Side-chain substitutions in a minibinder against Gp8 protein

The site on Gp8 protein posed a problem of mixed chemistry. Its strands carried greasy and aromatic side chains close to acidic and basic ones, along with backbone groups available for hydrogen bonding. A binder had to cover the nonpolar parts while compensating any polar group it took away from water. All structures and binding effects described here were computed, and none was measured in a laboratory.

Target sequence: MNEQNKARLEKLNKYLIENLERDTGLKVFQDNVSETELKEELDELYQYIIFSTGGFTKPDTSKFTLIQSVTVQVAAETISDLDGLQLDIITSLNGVADAGPYYFLSSDKGQIRKGKQDKYVDALTFEFTRSIKNVC

Starting binder sequence: DDDYYFDWRILLIAHRLKRFMRRLLRRLGRRPDYVRSRVSRDDDGDMDIWIFFRADGREYVFYVRSDGDDDDYRRILRRLRRFLRRYVFRVFRQ

Modelled complex:
Amino acid sequence: MNEQNKARLEKLNKYLIENLERDTGLKVFQDNVSETELKEELDELYQYIIFSTGGFTKPDTSKFTLIQSVTVQVAAETISDLDGLQLDIITSLNGVADAGPYYFLSSDKGQIRKGKQDKYVDALTFEFTRSIKNVC
Amino acid sequence: DDDYYFDWRILLIAHRLKRFMRRLLRRLGRRPDYVRSRVSRDDDGDMDIWIFFRADGREYVFYVRSDGDDDDYRRILRRLRRFLRRYVFRVFRQ
Repeated sequence: MNEQNKARLEKLNKYLIENLERDTGLKVFQDNVSETELKEELDELYQYIIFSTGGFTKPDTSKFTLIQSVTVQVAAETISDLDGLQLDIITSLNGVADAGPYYFLSSDKGQIRKGKQDKYVDALTFEFTRSIKNVC
Repeated sequence: DDDYYFDWRILLIAHRLKRFMRRLLRRLGRRPDYVRSRVSRDDDGDMDIWIFFRADGREYVFYVRSDGDDDDYRRILRRLRRFLRRYVFRVFRQ
């Protein structure tokens, strides 16, 4: 992997992780949470954030920018203010007051089954894009 | 086993299905009061997706089960969109 490209991606990942952890108090993981992480870092409470990166696209109007899809998902067990959490995450990354590298597209609420139990955990899904500039 | 693993892919599929449903309803002149989802993966690995929504003062549930052995996210989403389109048009075009 080209070291410049690696550094750019690491900087974008670090920005996401640091902002979300600061602004929500929830730990952020890439792609998934391991059993060890859930037991040792989360105390088996399903309150955490994951993010995953997707494909790249090139905007028609820019020869020096790539757009990459980014999904952010939250396990929100026993979090009561889900609308507030959504707004916190959006403002943490989208930089409503400041232009940041992430751009908010959509979010919603859902529920996901907790293992084999007949219990469901509240969860959030966000879709963002992020810009990678000066790629050429 | 399953206790520590969330299948986040199913929740992403449900999110995109809800966005597609909102577009379909808007095209039919309808605006839902809410659209919510519940997802699970059962013991056989099959995916269950429920979408609950309210439109025109009535509450609806769309349910679909998909074979969890199928691996291609895009193919799964296309198939489920077809089912959802049929359901929405059957219920609201009459």

The 94-residue binder met the target through its first helix and first strand. On the helix, binder W8 lay among target Y48, I50, Q73, V74, A75 and A123, while binder H15, R16, K18 and R19 faced the acidic patch formed by target D108 and E127. The strand paired its backbone with target Q111 and R113. Each variant was made from, and compared with, the best design so far, called the parent. Substituted positions always belong to the binder.

Variant 1. Put simply, K to M at position 18 made the binder stick more tightly in the prediction. On the first helix, K18 had formed a salt bridge with target D108 and a hydrogen bond to the backbone of target K109. M18 instead rested against D108, and binder W8 and L11 gained contact with target I112, as did binder L12 with target E127. Exposed salt bridges often barely repay the cost of shedding water, so better packing may have outweighed the loss. This variant became the parent.

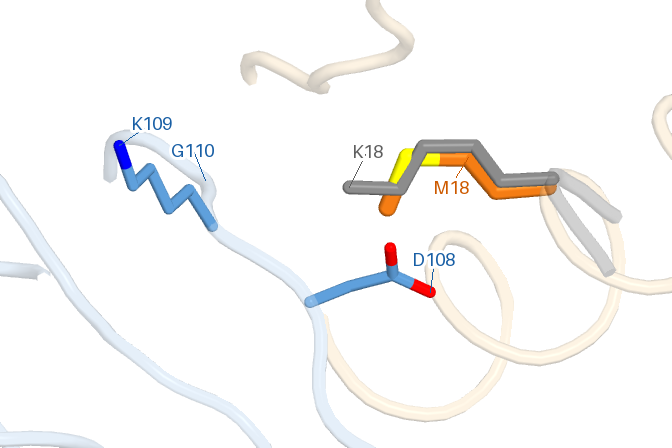
K to M at position 18 beside target D108, K109 and G110, with the old side chain gray, the new one orange and target residues blue. These views use one predicted model apiece and draw its polar contacts as dashes; a bond that most other predictions lack is treated as absent in the text.

Variant 2. Adding D to R at position 2 and R to S at position 19 was expected to make binding no different. Near the start of the helix, D2 had grazed target E35, and R2 found no lasting partner. R19 had lain against target S106, whereas S19 only brushed target D108. Neither original side chain seemed essential, and the parent was kept.

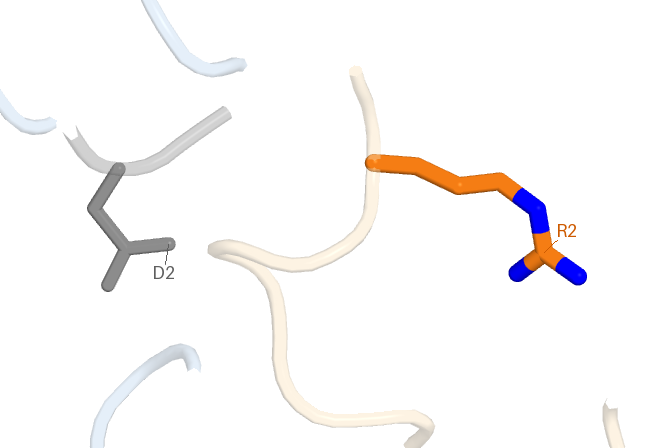
D to R at position 2, with the old binder overlaid on the new pose and no target residue near enough to draw.

Variant 3. The design with Y to L at position 4 and D to Q at position 7 was computed to be tighter than the parent. Y4 had touched target G115 and hydrogen-bonded through its backbone to target E35, while L4 settled against target Y46. D7 had lacked a stable contact, but Q7 lay along target I112 and R113 and hydrogen-bonded to the R113 backbone. Binder F6 and L11 lost contact with I112. Leucine suits an aromatic neighbor and glutamine can donate a hydrogen bond, so either helix substitution could have helped. Both entered the new parent.

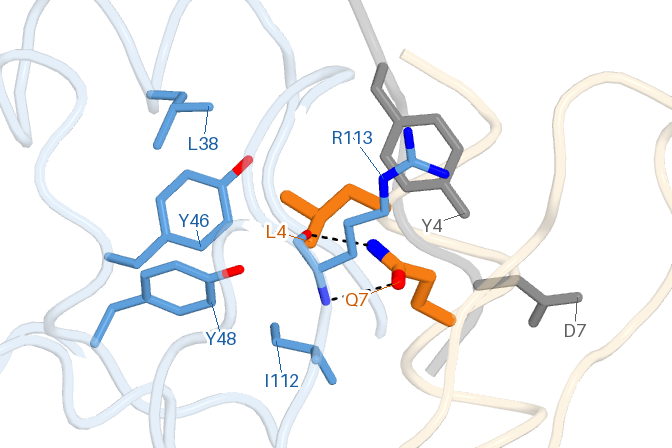
Y to L at position 4 and D to Q at position 7 near target L38, Y46, Y48, I112 and R113, with the old binder overlaid on the new pose.

Variant 4. In the computational screen, R to S at position 36 was predicted to leave binding unchanged. Both side chains at this strand position touched target K109. Removing a positive charge beside a lysine might have been expected to help, but no benefit emerged, and the parent stayed.

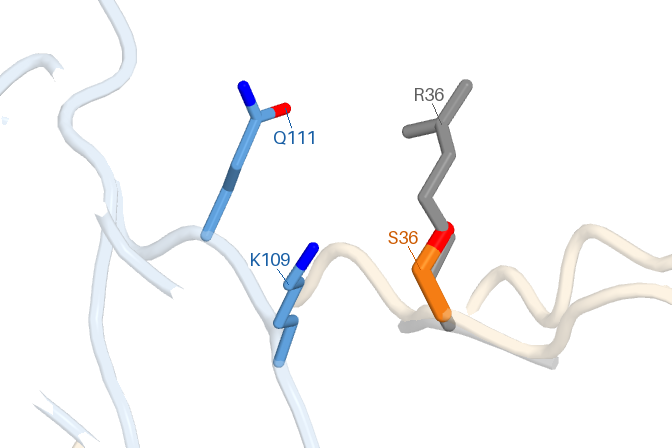
R to S at position 36 beside target K109 and Q111.

Variant 5. With S to A at position 40 and V to I at position 88, the modelled binder appeared to hold the target just as tightly. On the strand, A40 leaned on target R113 as S40 had. Position 88, in the second helix, had no persistent target contact with either residue. Neither substitution was kept.

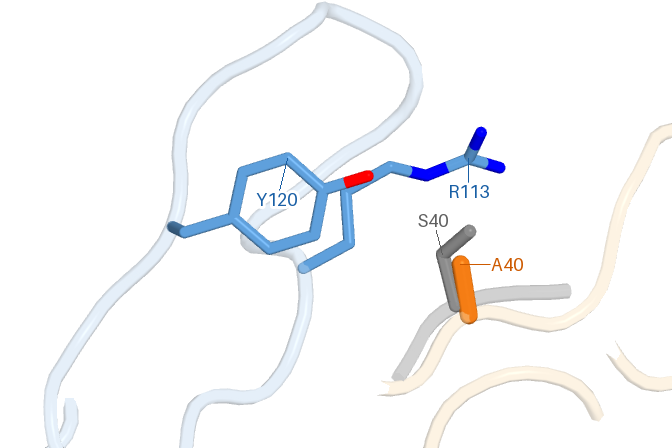
S to A at position 40 near target R113 and Y120.

Variant 6. S to A at position 40, this time alone, left the binder sticking just as before in the prediction. Contact with target R113 again survived, and in both variants binder Q7 slipped off target I112. The serine hydroxyl evidently added little, and the parent was retained.

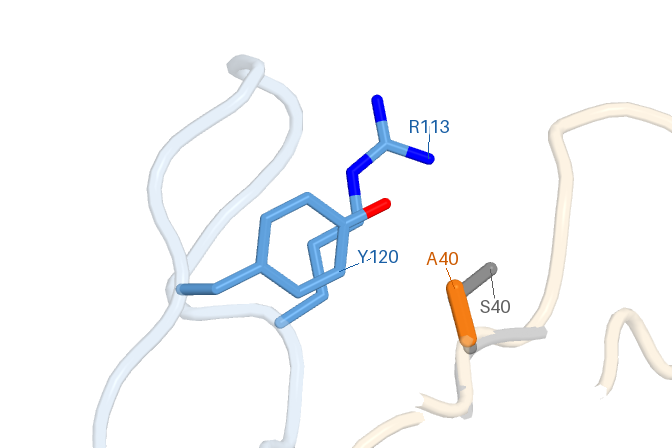
The single substitution S to A at position 40, with target R113 and Y120.

Variant 7. Adding R to E at position 36 and R to T at position 38 was expected to make binding much weaker. R36 had rested on target K109, whereas E36 only skimmed K109 and Q111. T38 kept a hydrogen bond to target Q111 and contact with target Y120, but no longer lay along Q111 as R38 had. Binder V39 also lost target I112. A short, branched threonine may have covered this surface poorly, although the glutamate could have shared the blame. The pair was discarded.

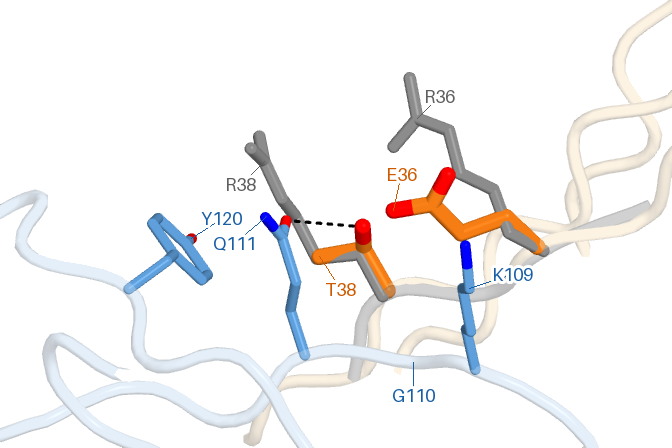
R to E at position 36 and R to T at position 38, with target K109, G110, Q111 and Y120.

Variant 8. The design with R to M at position 16 and R to E at position 19 was computed to be looser than the parent. Both helix arginines had formed salt bridges with target E127. M16 made no lasting contact, E19 hydrogen-bonded to target S106, and binder H15 lost its hydrogen bond to E127. Placing an acid at position 19, near an already acidic patch, was a plausible but unisolated cause. The parent stood.

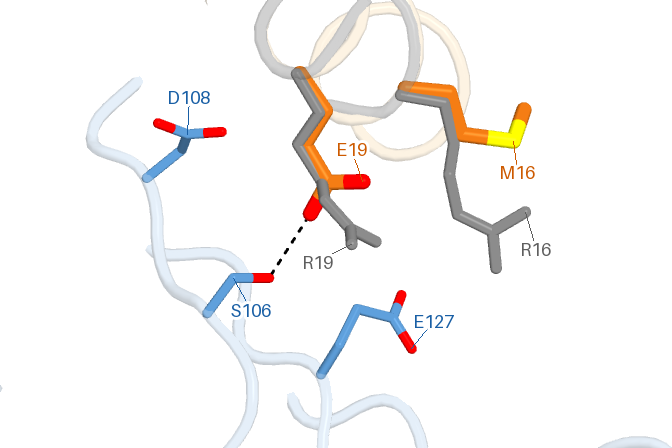
R to M at position 16 and R to E at position 19, with target S106, D108 and E127.

Variant 9. In the screen, Y to H at position 63 was predicted to leave binding unchanged. This position lay on the third strand, where neither ring engaged the target consistently. The substitution was not carried forward.

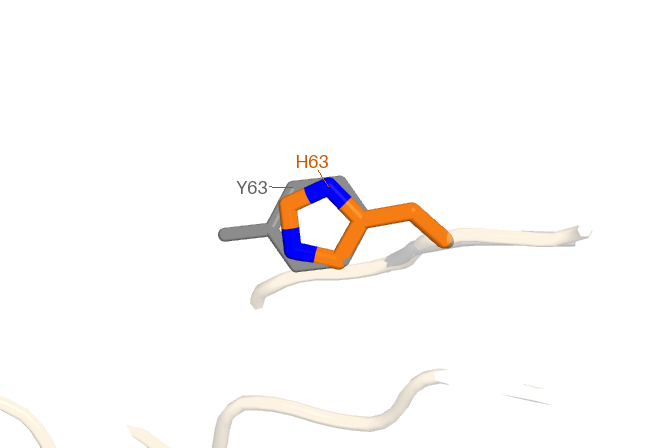
Y to H at position 63, with no target residue close enough to draw.

Variant 10. With Q to Y at position 7 and W to I at position 8, the modelled binder appeared to bind far less tightly. Y7 reproduced the contacts of Q7 with target I112 and R113. I8 kept target I50 and Q73, but gave up the tryptophan's hydrogen bond to target Y48 and its packing against target Y48, V74, A75, I112 and A123. Isoleucine has neither the breadth nor the NH donor of an indole ring, making position 8 the likelier cause, though it was not tested alone. Both substitutions were dropped.

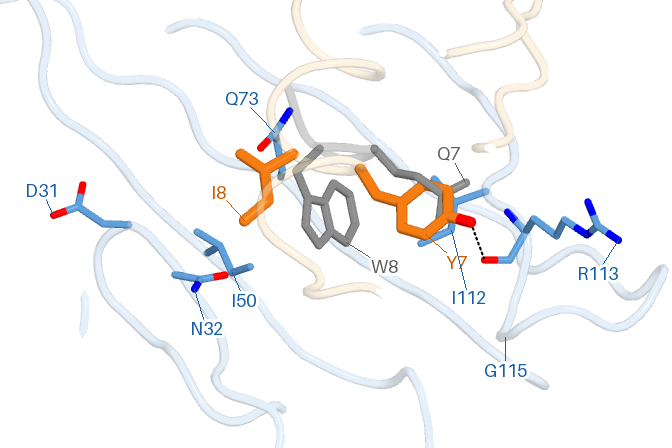
Q to Y at position 7 and W to I at position 8, with target D31, N32, I50, Q73, I112, R113 and G115.

Variant 11. L to F at position 4 together with R to M at position 38 made the binder stick much less tightly in the prediction. F4 met target Y46 as L4 had. M38 still covered target Q111 and Y120, but lost the arginine's hydrogen bond to Q111. This suggested that nonpolar length was not enough at position 38, although the bulkier F4 could also have mattered. The parent was kept.

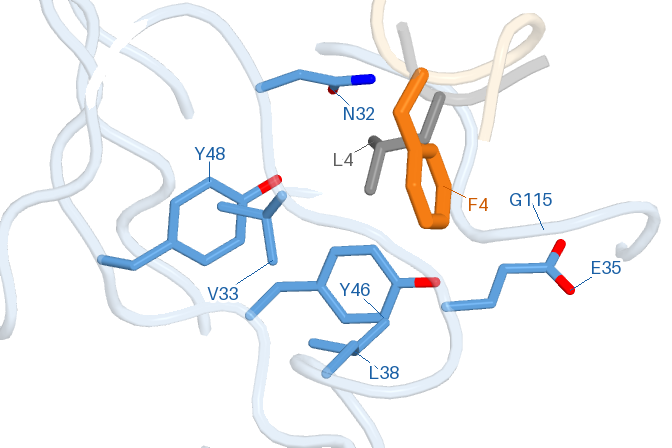
L to F at position 4 among target N32, V33, E35, L38, Y46, Y48 and G115.

Variant 12. Adding R to Y at position 41 was expected to make binding no different. At this point on the first strand, arginine and tyrosine alike only grazed target R113, probably too lightly for charge or aromaticity to matter. The parent remained.

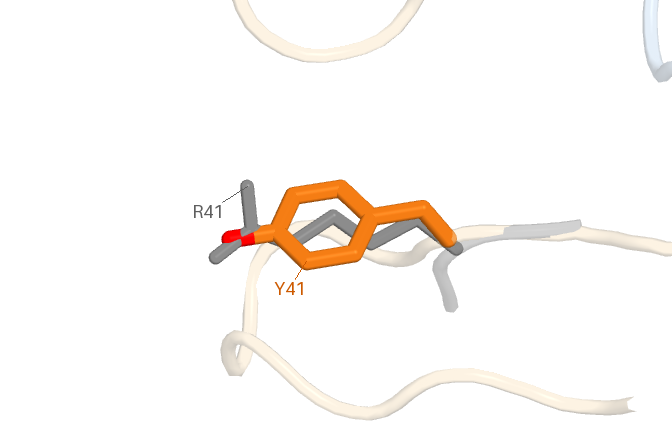
R to Y at position 41, with no target residue within drawing range.

Variant 13. The design with L to H at position 4 and Q to N at position 7 was computed to be looser than the parent. H4 traded firm contact with target Y46 for glancing touches on target N32, V33, E35, Y46 and Y48. The shorter N7 kept target I112 and the hydrogen bond to the target R113 backbone, but no longer packed against R113. Poorer packing at either position could have explained the decline, and neither change was kept.

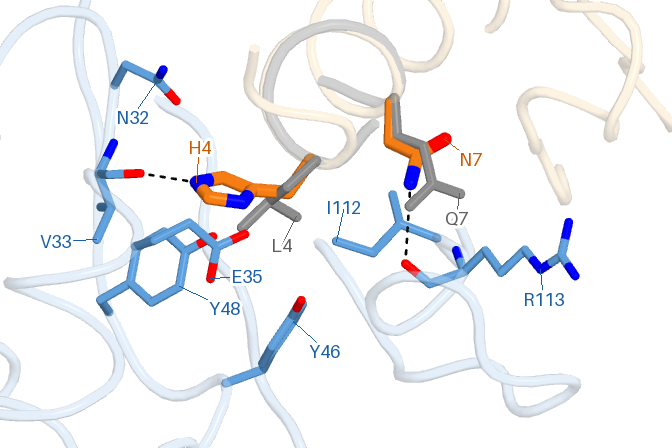
L to H at position 4 and Q to N at position 7, with target N32, V33, E35, Y46, Y48, I112 and R113.

Variant 14. In the screen, R to E at position 16 was predicted to leave binding unchanged. A salt bridge with target E127 gave way to neighboring like charges, and binder H15 and R19 also lost their links to E127. The contacts did not explain this tolerance, but it argued against broken salt bridges as the whole explanation for variant 8. The parent stayed.

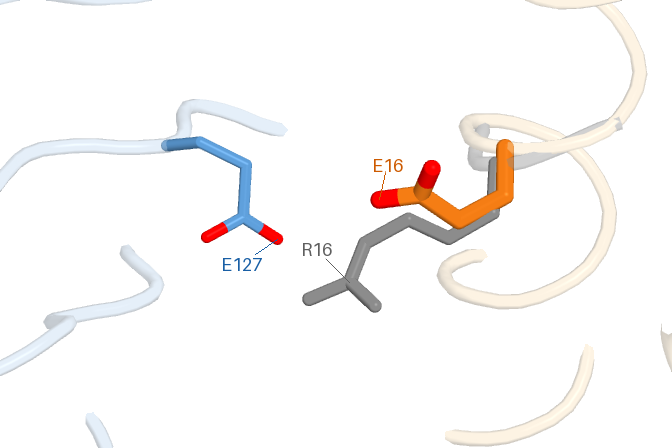
R to E at position 16 beside target E127.

Variant 15. With R to Y at position 38, the modelled binder appeared to bind far less tightly. R38 had hydrogen-bonded to target Q111 and lain across Q111 and Y120, whereas Y38 hardly reached Q111. Binder S37 lost its backbone hydrogen bonds to target K109 and Q111, and binder L4 left target Y46. This single substitution isolated the importance of R38, whose flexible chain and polar tip probably supported the strand pairing in a way the rigid ring could not. It was discarded.

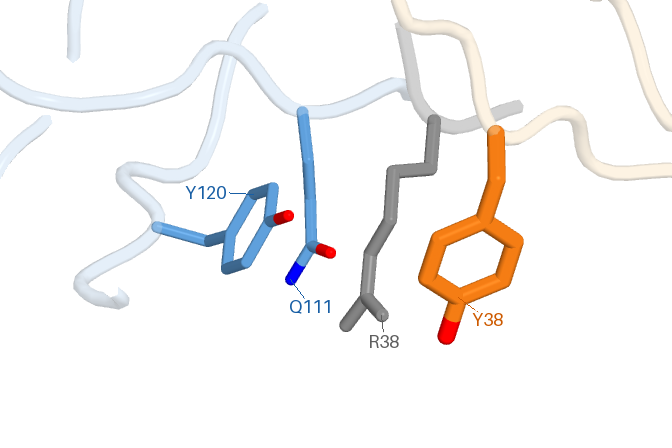
R to Y at position 38 beside target Q111 and Y120.

Variant 16. Put simply, L to V at position 12 left predicted binding just as before. On the helix, L12 had brushed target T71, Q73 and T125, and V12 brushed T71, Q73 and E127. Binder H15 and R19 lost polar links to E127, and binder L4 lost target Y46, without evident cost. The parent was retained.

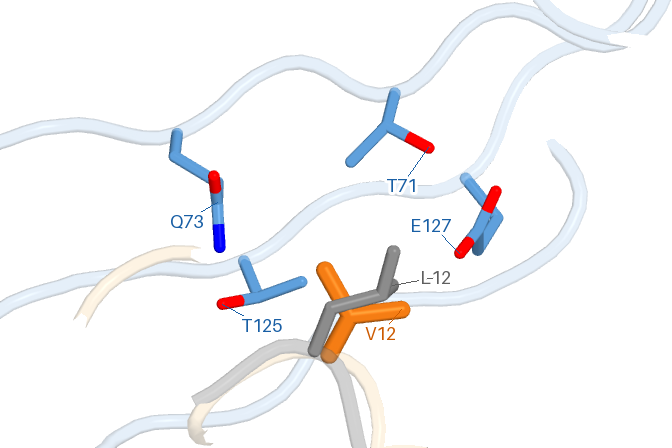
L to V at position 12 near target T71, Q73, T125 and E127.

Variant 17. Adding R to K at position 19 was expected to make binding no different. K19 preserved the salt bridge with target E127 and also rested on target S106. Either basic residue seemed to suit this acidic neighborhood, and the parent stayed.

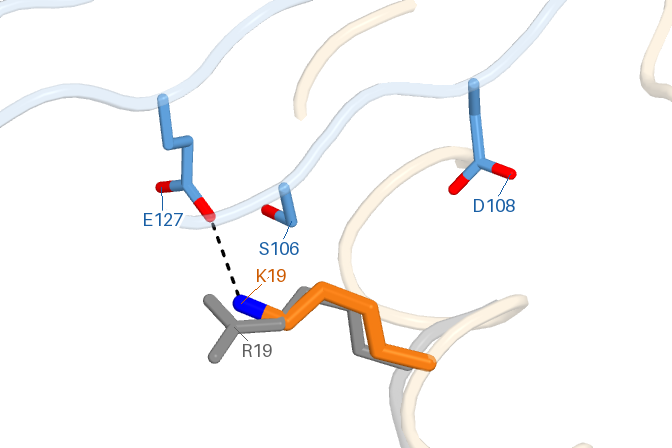
R to K at position 19 with target S106, D108 and E127.

Variant 18. The design with Y to A at position 5 was computed to be on par with the parent. The helix residue Y5 had lain against N32 in a target loop, which A5 scarcely reached. That contact apparently contributed little, and the substitution was not kept.

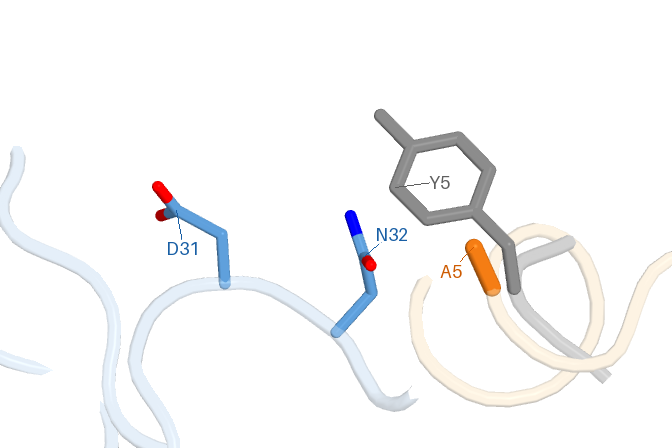
Y to A at position 5 near target D31 and N32.

The best design overall was variant 3, carrying Y to L at position 4, D to Q at position 7 and K to M at position 18. It was predicted to bind far better than the starting design, with a confidently modelled interface.

Final binder sequence: DDDLYFQWRILLIAHRLMRFMRRLLRRLGRRPDYVRSRVSRDDDGDMDIWIFFRADGREYVFYVRSDGDDDDYRRILRRLRRFLRRYVFRVFRQ

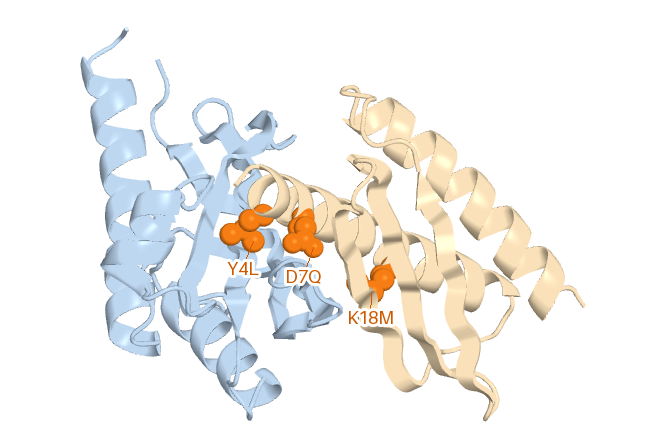
The final complex, with the target pale blue, the binder pale orange and the side chains that differ from the start as orange spheres.

For this target, the predictions favored an interface carried by both helix and strand. The clearest requirement was arginine at binder position 38, lying across target Q111 and Y120 and hydrogen-bonding to Q111, flanked by the backbone pairing of binder S37 and V39. Every variant that replaced it fared much worse. On the helix, the broad ring of binder W8 appeared to anchor the patch around target Y48, I50 and A75. Binder L4 and Q7 were favored as a pair, offering an aliphatic side chain to target Y46 and a long, neutral polar one to target I112 and R113. At position 18, methionine was preferred to lysine beside target D108.

Binder H15, R16, R19 and R22 supplied polar partners for target D108 and E127, but the bonds to E127 proved dispensable in the models, and H15 and R22 were never varied. Positions 5, 12, 36, 40, 41 and 63 each tolerated a substitution without gain. The predictions argued most firmly against replacing R38 and, on evidence from paired substitutions, against shrinking W8, combining H4 with N7, or placing an acid at position 19.